The starting design was a 75-residue minibinder with three helices, set against 2-amino-4-hydroxy-6-hydroxymethyldihydropteridine pyrophosphokinase, a folate-pathway enzyme from Alphaproteobacteria. All structures and binding changes described here were computed, not measured.

Target sequence: MKVILVGIGSNLRSSEGSLPKENCLEALRRLSLKQVRIISTSSFFESEPIPDVRQPWYINLVIAVKTNMPPLILMECLLAIELEMGRKRTFTNGPRVIDLDLLAYNNKILNDVGLIIPHPRMYERAFVLKPLAEIAPDWLHPSTGKHINQLIEDLKPNQIARAIR

Starting binder: NAENMTPEERKMAAFQILEAALREYLRVRKETGSFGKALRAFREAFEDGLEAAGISTSKREKIIREYKEYKRKHQ

The predicted pose of the binder on its target:
């Protein structure tokens, strides 16, 4: 099954004052304008930041998309959207108000130039796996063959990530 | 010159090259209003910068991923 998965997260207001959930929605709008078709969108989840629990909580979601962009081009597109949504007065050192991560690109496994797809640490995070399970409930990790349900069962305890209405 | 840099110095130079390319993206985006033109300008600036520093352009994806991890740690 061809599925391209993008993780989306925000825990800061934008410079224009928009809330984290609004930042996620704006990222979806910008992405849809770049010849990237959004096939499905998970619920929004709120999650406790790790490792620094003093930071504001995150709003997270996972989306499935379809695009003709190769993996590198899609990664660059995601980076450009993050940059455009960042604080305009800080060139590259300001805090990012949105995180867009390429999680998986079909069944592709890339380790040839230092790029690892699927994303090497996202399979350990409830704030990725729980929204992913909503939109790809039979997803198998391409490297390990583990089913998404097994990955969720294997999560370390005390990770708070829950759907919001 | 990459031949005279430690691995850590080379990594930080690659990050500086990426940041300069991101600034070029923003400049072209503002000037033209075009995502496509800005993305091409970004890619060209990134590739040209890496080549000038003697860093393989085959490492672009690695550099981008490492840069995002670096920025998260120092955010």
């Amino acid at each position: 099954m061809k599925v391209i998965l993008v993780g989306i997260g925000s825990n800061l207001r934008s410079s224009e004052g928009s809330l984290p959930k609004e930042n996620c929605l704006e990222a979806l709008r910008r992405l849809s304008l770049k010849q990237v078709r959004i096939i499905s969108t998970s619920s929004f989840f709120e999650s406790e930041p790790i490792p620094d629990v003093r930071q504001p909580w995150y709003i997270n979601l996972v989306i499935a998309v379809k695009t003709n962009m190769p993996p590198l081009i899609l990664m660059e597109c995601l980076l450009a959207i993050e940059l455009e949504m960042g604080r305009k007065r800080t060139f590259t050192n300001g805090p990012r108000v949105i995180d867009l991560d390429l999680l998986a690109y079909n069944n592709k496994i890339l380790n040839d130039v230092g790029l690892i797809i699927p994303h090497p640490r996202m399979y350990e995070r409830a704030f990725v796996l729980k929204p992913l399970a909503e939109i790809a409930p039979d997803w198998l990790h391409p490297s390990t063959g583990k089913h998404i349900n097994q990955l969720i069962e294997d999560l370390k305890p005390n990770q708070i990530a829950r759907a919001i209405r | 010159n990459a031949e005279n840099m430690t691995p850590e110095e080379r990594k930080m130079a690659a990050f500086q090259i990426l940041e300069a390319a991101l600034r070029e993206y923003l400049r072209v985006r503002k000037e033209t209003g075009s995502f496509g033109k800005a993305l091409r300008a970004f890619r060209e600036a990134f590739e040209d910068g890496l080549e000038a520093a003697g860093i393989s352009t085959s490492k672009r994806e690695k550099i981008i991923r490492e840069y995002k991890e670096y920025k998260r740690k120092h955010q």

All three binder helices met the target helix that runs from P71 to R87. The first lay against the target's L79, A80, L83 and E84, and the second against its I73, E76 and C77. The third passed over its L72 and M75 and reached a strand carrying D101, along with nearby loops. Each round mutated the template, meaning the best binder so far, and was compared with it.

Round 1 introduced L18V+R43L+K62E. Binder L18 had grazed the target's L79, R43 had packed on I73 and formed a salt bridge with E76, and K62 had rested on V113 and G114. The predicted interaction with the target suffered badly, and no reliable pose emerged. Leucine cannot pair with a carboxylate as arginine does, but any of the three mutations could have been responsible.

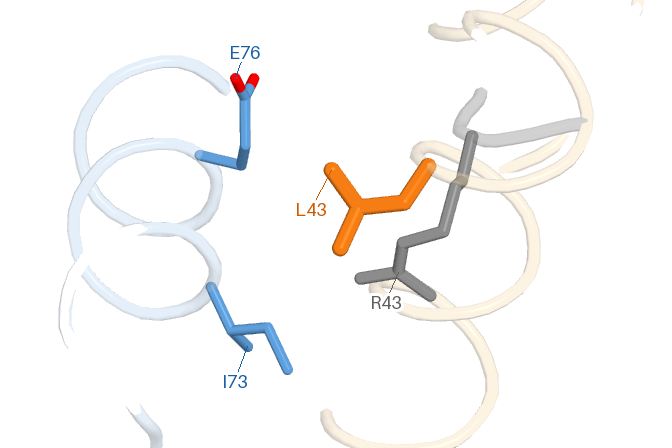
R43L beside the target's I73 and E76, with the old side chain in gray, the new one in orange and target residues in blue. In every panel, a dashed line is a polar contact in that particular model; some don't hold up in repeat predictions, and the text doesn't count them.

Round 2 tried K62D+K71H. Binder K62 had lain on the target's V113 and G114, while K71 hydrogen-bonded to the backbone of T92. This binder was predicted to be a far weaker hit than the template and could not be placed with confidence. Both replacements were shorter than lysine, so lost reach was one possible cause.

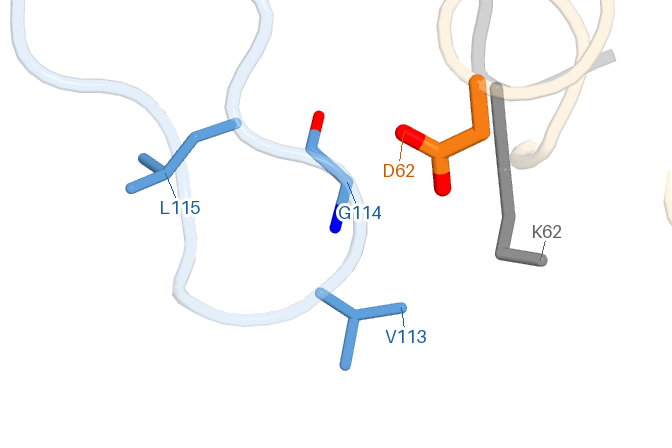
K62D with the target's V113, G114 and L115.

Round 3 made R43Q alone, replacing the second-helix arginine that touched the target's I73 and paired with E76. The predicted affinity moved upward, and this variant became the template. Q43 hydrogen-bonded to the target's E76, while binder K71 lost its bond to T92. A compact, neutral hydrogen-bond donor seemed to suit this spot better than a long cation, perhaps because it had less flexibility to give up on binding.

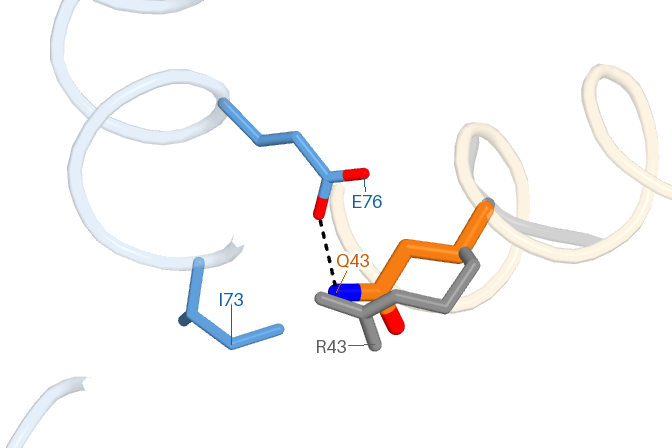
R43Q with the target's I73 and E76.

Round 4 combined F35Y+E61D+R65E. Binder F35 had packed on the target's K34 and C77, and E61 on L72, M75 and L115. R65 had lain against M75 and H119 and hydrogen-bonded to the backbone of L102. In the model, the combination appeared to impair binding severely, leaving no dependable pose. Glutamate cannot donate a hydrogen bond to a backbone carbonyl, which made R65E one suspect.

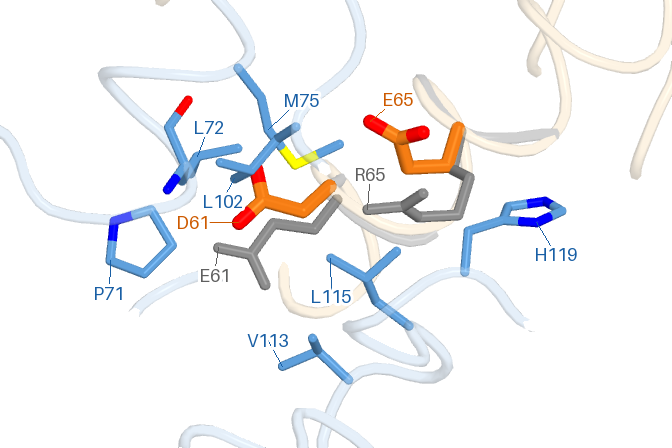
R65E and E61D overlaid on the template's pose, with the target's M75, L102, L115 and H119.

Round 5 paired Q43R+R60Q. Binder Q43 had been bonded to the target's E76, and R60 had packed on L72. Predicted binding was down against the template. Q60 kept the L72 contact, but R43 only brushed the target's I73 and E76. Read alongside round 3, this suggested that the return to arginine accounted for at least part of the loss.

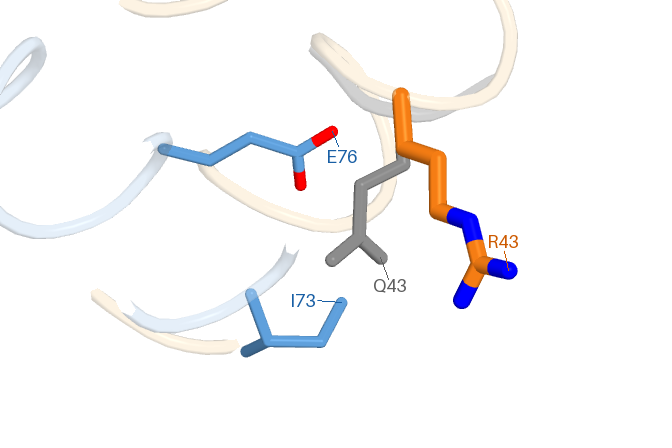
Q43R with the target's I73 and E76.

Round 6 brought F42W+Q43F+Y67A. Binder F42 had packed on the target's E76 and Q43 had hydrogen-bonded to it, whereas Y67 had no stable contact with the target. The binder's predicted hold became much looser, and its position was uncertain. Two large rings may have crowded the glutamate, or removing the tyrosine may have unsettled the binder's own fold.

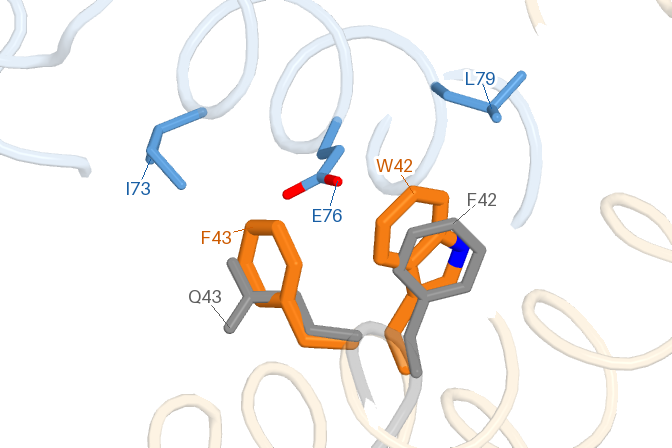
F42W and Q43F overlaid on the template's pose, with the target's I73, E76 and L79.

Round 7 tested R29E. On the binder's first helix, R29 had formed a salt bridge with the target's E84 while sitting near the like-charged K34. The modelled interaction suffered. E29 found a salt bridge with the target's R87 but now lay close to E84. Elsewhere, binder K68 gained a backbone hydrogen bond with the target's R96, and binder Q75 touched G94. Repulsion between the two glutamates probably outweighed these gains.

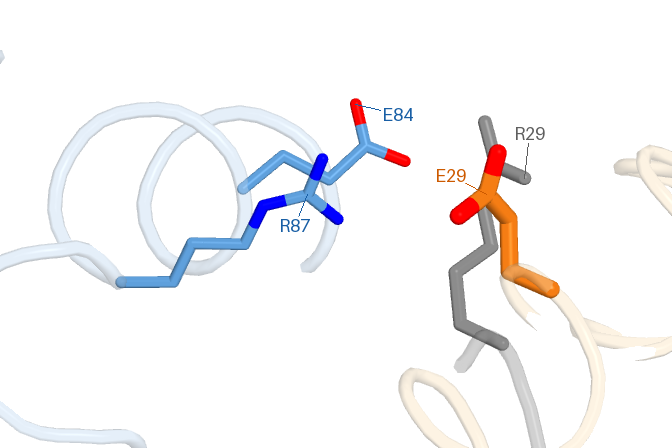
R29E with the target's E84 and R87.

Round 8 changed the same E84-paired arginine with R29K. The result was a predicted hit comparable to the template, which was kept. K29 made only slight contact with the target's E84. Giving up the salt bridge thus seemed to cost little, implying that the trouble in round 7 came more from adding a negative charge.

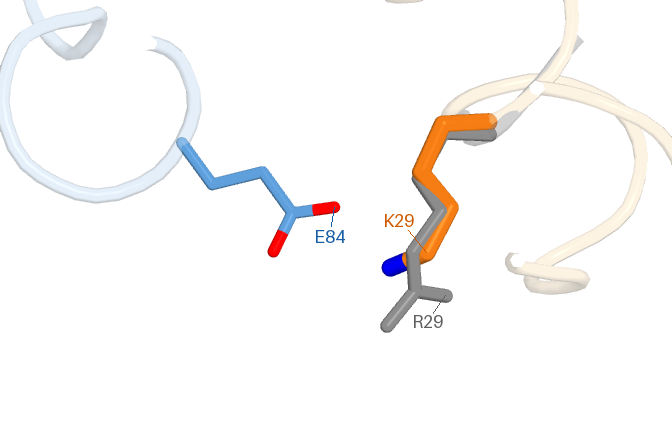
R29K with the target's E84.

Round 9 applied L22F+Y25E+R72K. Binder L22 had packed on the target's L79 and L83, and Y25 had covered A80, L83 and E84, hydrogen-bonding to the last. R72 had paired with the target's D101, close to the like-charged R96. The computed affinity moved sharply downward, with no trustworthy pose. Swapping a ring for an acid beside the target's E84 was a plausible, though unisolated, cause.

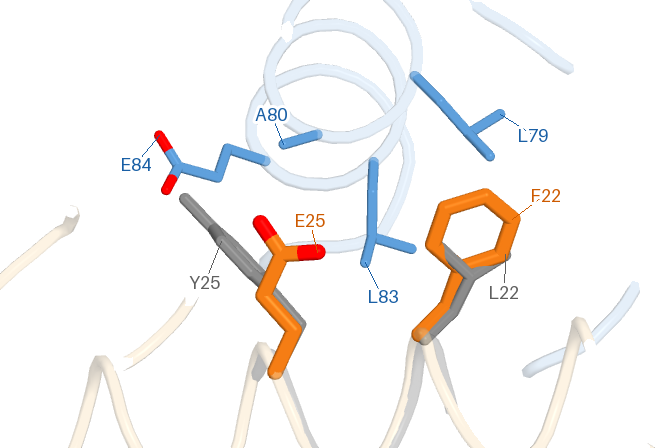
Y25E and L22F overlaid on the template's pose, with the target's L79, A80, L83 and E84.

Round 10 involved L39M+S58D+E61D. Binder L39 had packed on the target's E76, the loop residue S58 had skimmed V113, and E61 had lain on L72, M75 and L115. As modelled, these mutations appeared to impair binding. M39 and D58 kept their predecessors' contacts, while D61 retained the target's M75 and L115 but lost L72. Aspartate may have offered too little hydrocarbon for this nonpolar patch.

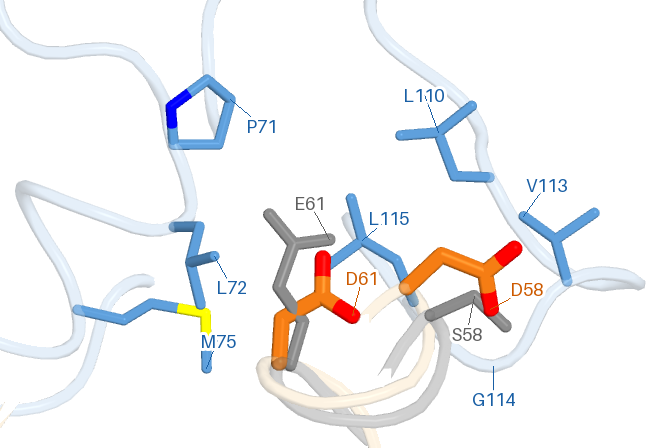
E61D and S58D with the target's L72, M75, V113 and L115.

Round 11 made R65T+K68E. Binder R65 had contacted the target's M75, H119 and L102 backbone. K68 had packed on L79, formed salt bridges with E82 and D101, and bonded to the backbone of L100. Predicted binding fell below the template's. The binder adopted a different pose, with T65 against the target's K2 and E68 touching P71 and pairing with K108. An acid facing the target's E82 and D101 would have been repelled, which may explain the move.

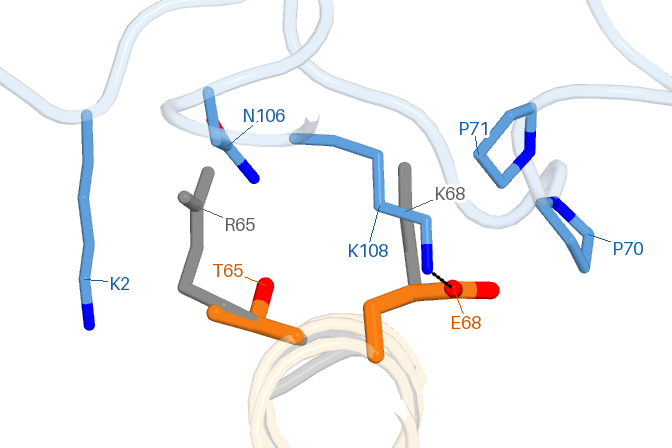
K68E and R65T, with the old binder laid onto the new pose, near the target's K2, P71 and K108.

Round 12 tried R29F+K62L+K68R. Binder R29 had paired with the target's E84, K62 had touched G114, and K68 had engaged L79, E82, L100 and D101. The predicted grip on the target was far looser, and no convincing pose was found. Arginine preserved the charge at 68, but its broader tip may have fitted poorly; the other two mutations could equally have been at fault.

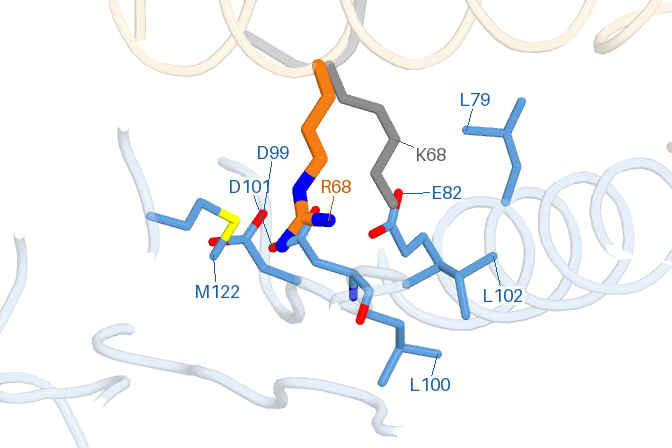
K68R overlaid on the template's pose, with the target's L79, E82, L100 and D101.

Round 13 introduced R29Y+Q43M+E61R. Binder R29 had paired with the target's E84, Q43 had bonded to E76, and E61 had packed on L72, M75 and L115. The predicted interaction suffered heavily, and the binder had no well-defined placement. Methionine could not supply the glutamine's hydrogen bond, and arginine may have been too bulky at 61, but their effects could not be separated.

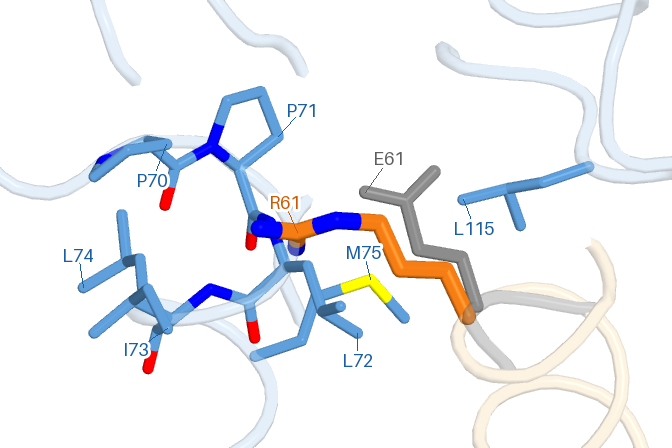
E61R overlaid on the template's pose, with the target's L72, M75 and L115.

Round 14 made the single mutation L18F, at a first-helix leucine that only just reached the target's L79. The variant was predicted to be a much weaker hit, with no reliable pose. So light a contact did not explain so large a loss. The ring may have disturbed the packing of the binder's own helices.

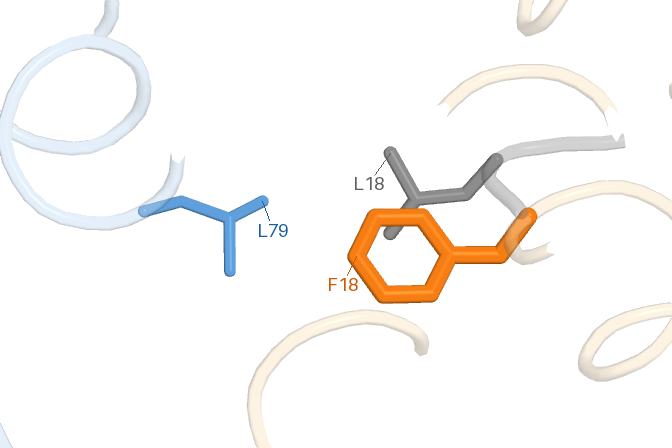
L18F with the target's L79.

Round 15 combined R23K+R72L. Binder R23 had grazed the target's T92, and R72 had formed a salt bridge with D101 near R96. The predicted affinity moved downward. K23 made no lasting contact, and L72 of the binder packed on the target's R96. Losing the salt bridge probably cost more than relieving the repulsion gained, though R23K may have contributed.

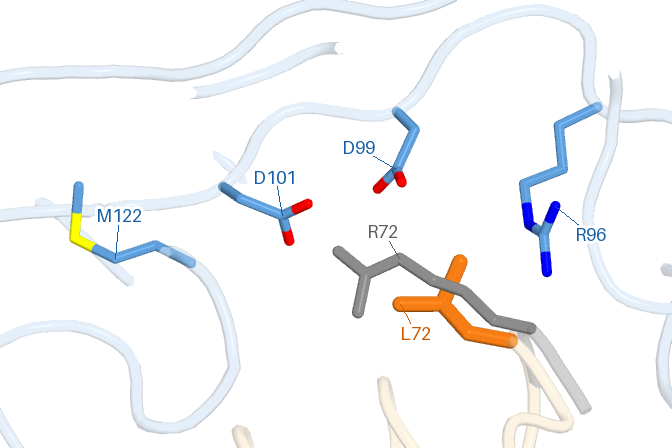
R72L with the target's R96, D99 and D101.

Round 16 tested F35E+E69T. Binder F35 had packed on the target's K34 and C77, while E69 had lightly touched R121. In the model, the pair appeared to impair binding greatly, and the pose was unresolved. Replacing a packed aromatic ring with a charge seemed the likelier cause, given how little E69 had touched.

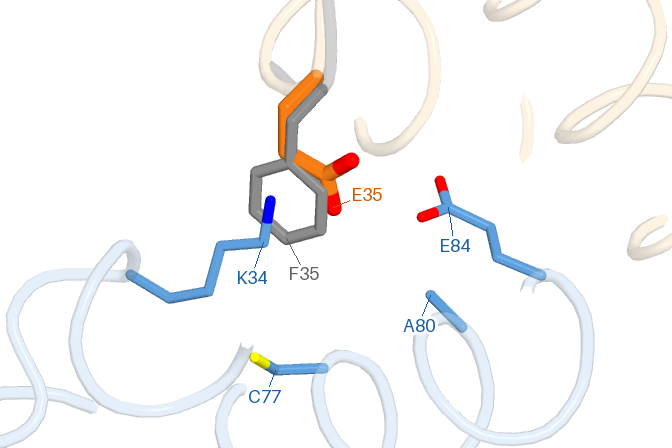
F35E overlaid on the template's pose, with the target's K34, C77, A80 and E84.

Round 17 paired F42L+E61I. Binder F42 had packed on the target's E76, and E61 on L72, M75 and L115. Predicted binding was up by a large margin, and this variant became the template. L42 kept the E76 contact, I61 packed on the target's P71, L72 and M75, and binder K62 shifted from G114 to I116. Isoleucine probably suited this hydrophobic patch because it buried no charge, although F42L may have shared in the gain.

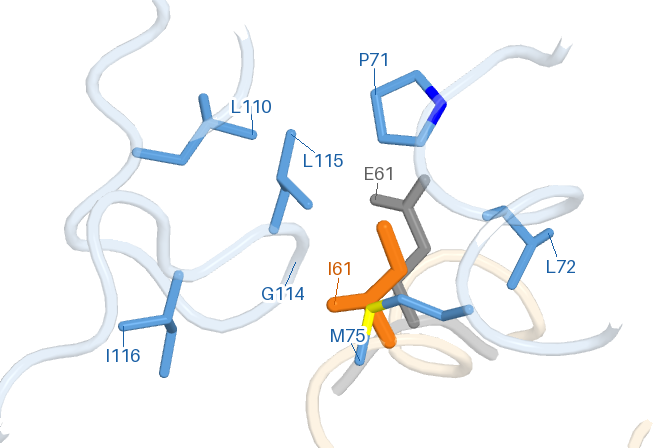
E61I with the target's P71, L72, M75 and I116.

Round 18 applied L22A+I61N+R72M. Binder L22 had packed on the target's L83, and I61 on P71, L72 and M75. R72 had paired with both D99 and D101, near R96. The modelled hold became far looser, and no credible pose remained. Each mutation removed either nonpolar packing or a complementary charge, so the loss may have been cumulative.

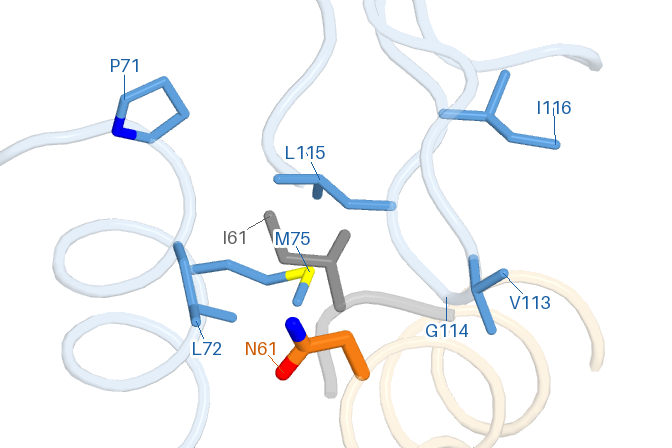
I61N with the target's P71, L72, M75 and I116.

Round 19 brought Y25F+R29K+K59Y. Binder Y25 had packed on the target's A80, L83 and E84 and hydrogen-bonded to E84. R29 had also paired with E84, and the loop residue K59 had brushed V113. The predicted interaction benefited, making this the new template. F25 packed on the target's A80 and E84, K29 kept the salt bridge, and Y59 settled on V113. Binder F35 also gained contact with the target's A80, I81 and E84. Since R29K alone had been neutral on an earlier template, the added aromatic packing was the likelier source of the gain.

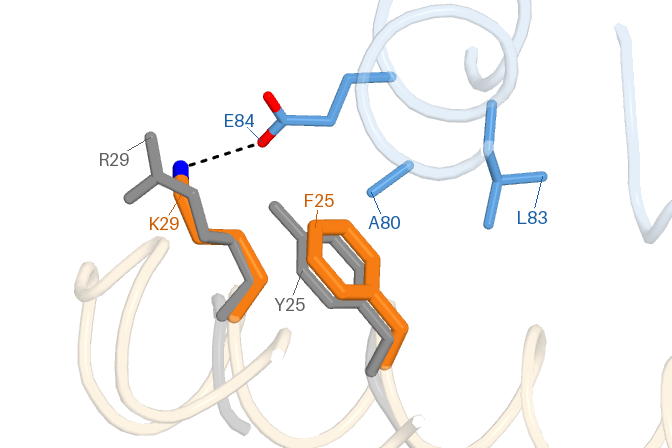
Y25F and R29K with the target's A80, L83 and E84.

That variant was the best overall, carrying Y25F+R29K+F42L+R43Q+K59Y+E61I. It had a confidently modelled interface and was predicted to bind far better than the starting design.

Final binder: NAENMTPEERKMAAFQILEAALREFLRVKKETGSFGKALRALQEAFEDGLEAAGISTSYRIKIIREYKEYKRKHQ

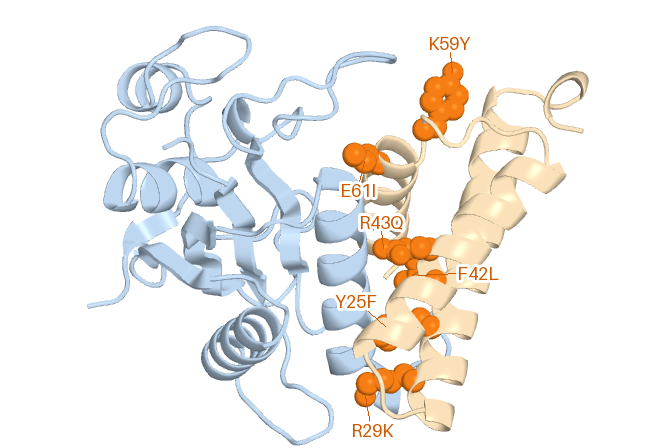
The final complex, with the target in pale blue, the binder in pale orange and the side chains that differ from the start as orange spheres.

For this target, the predictions favored nonpolar packing along the helix from P71 to R87. Isoleucine at binder position 61 covered the target's P71, L72 and M75, with I64 beside it. Binder L18, L22 and L26 lined the target's L79 and L83, phenylalanines at 25 and 35 flanked its A80, and Y59 rested on its V113. Against the target's E76, the preferred binder had leucines at 39 and 42 and a glutamine at 43, where a neutral hydrogen bond did better than a salt bridge.

The predictions also favored positive residues facing the target's acids: lysine or arginine at binder position 29 for E84, K68 for E82 and D101, and R72 for D99 and D101. Binder R65 added hydrogen bonds to the target's backbone. The clearest things to avoid, each tested alone, were phenylalanine at 18 and glutamate at 29. Evidence from combined mutations, which is less certain, also weighed against acids at 25, 35, 62, 65 and 68, polar or charged residues at 61, and nonpolar ones at 43 and 72.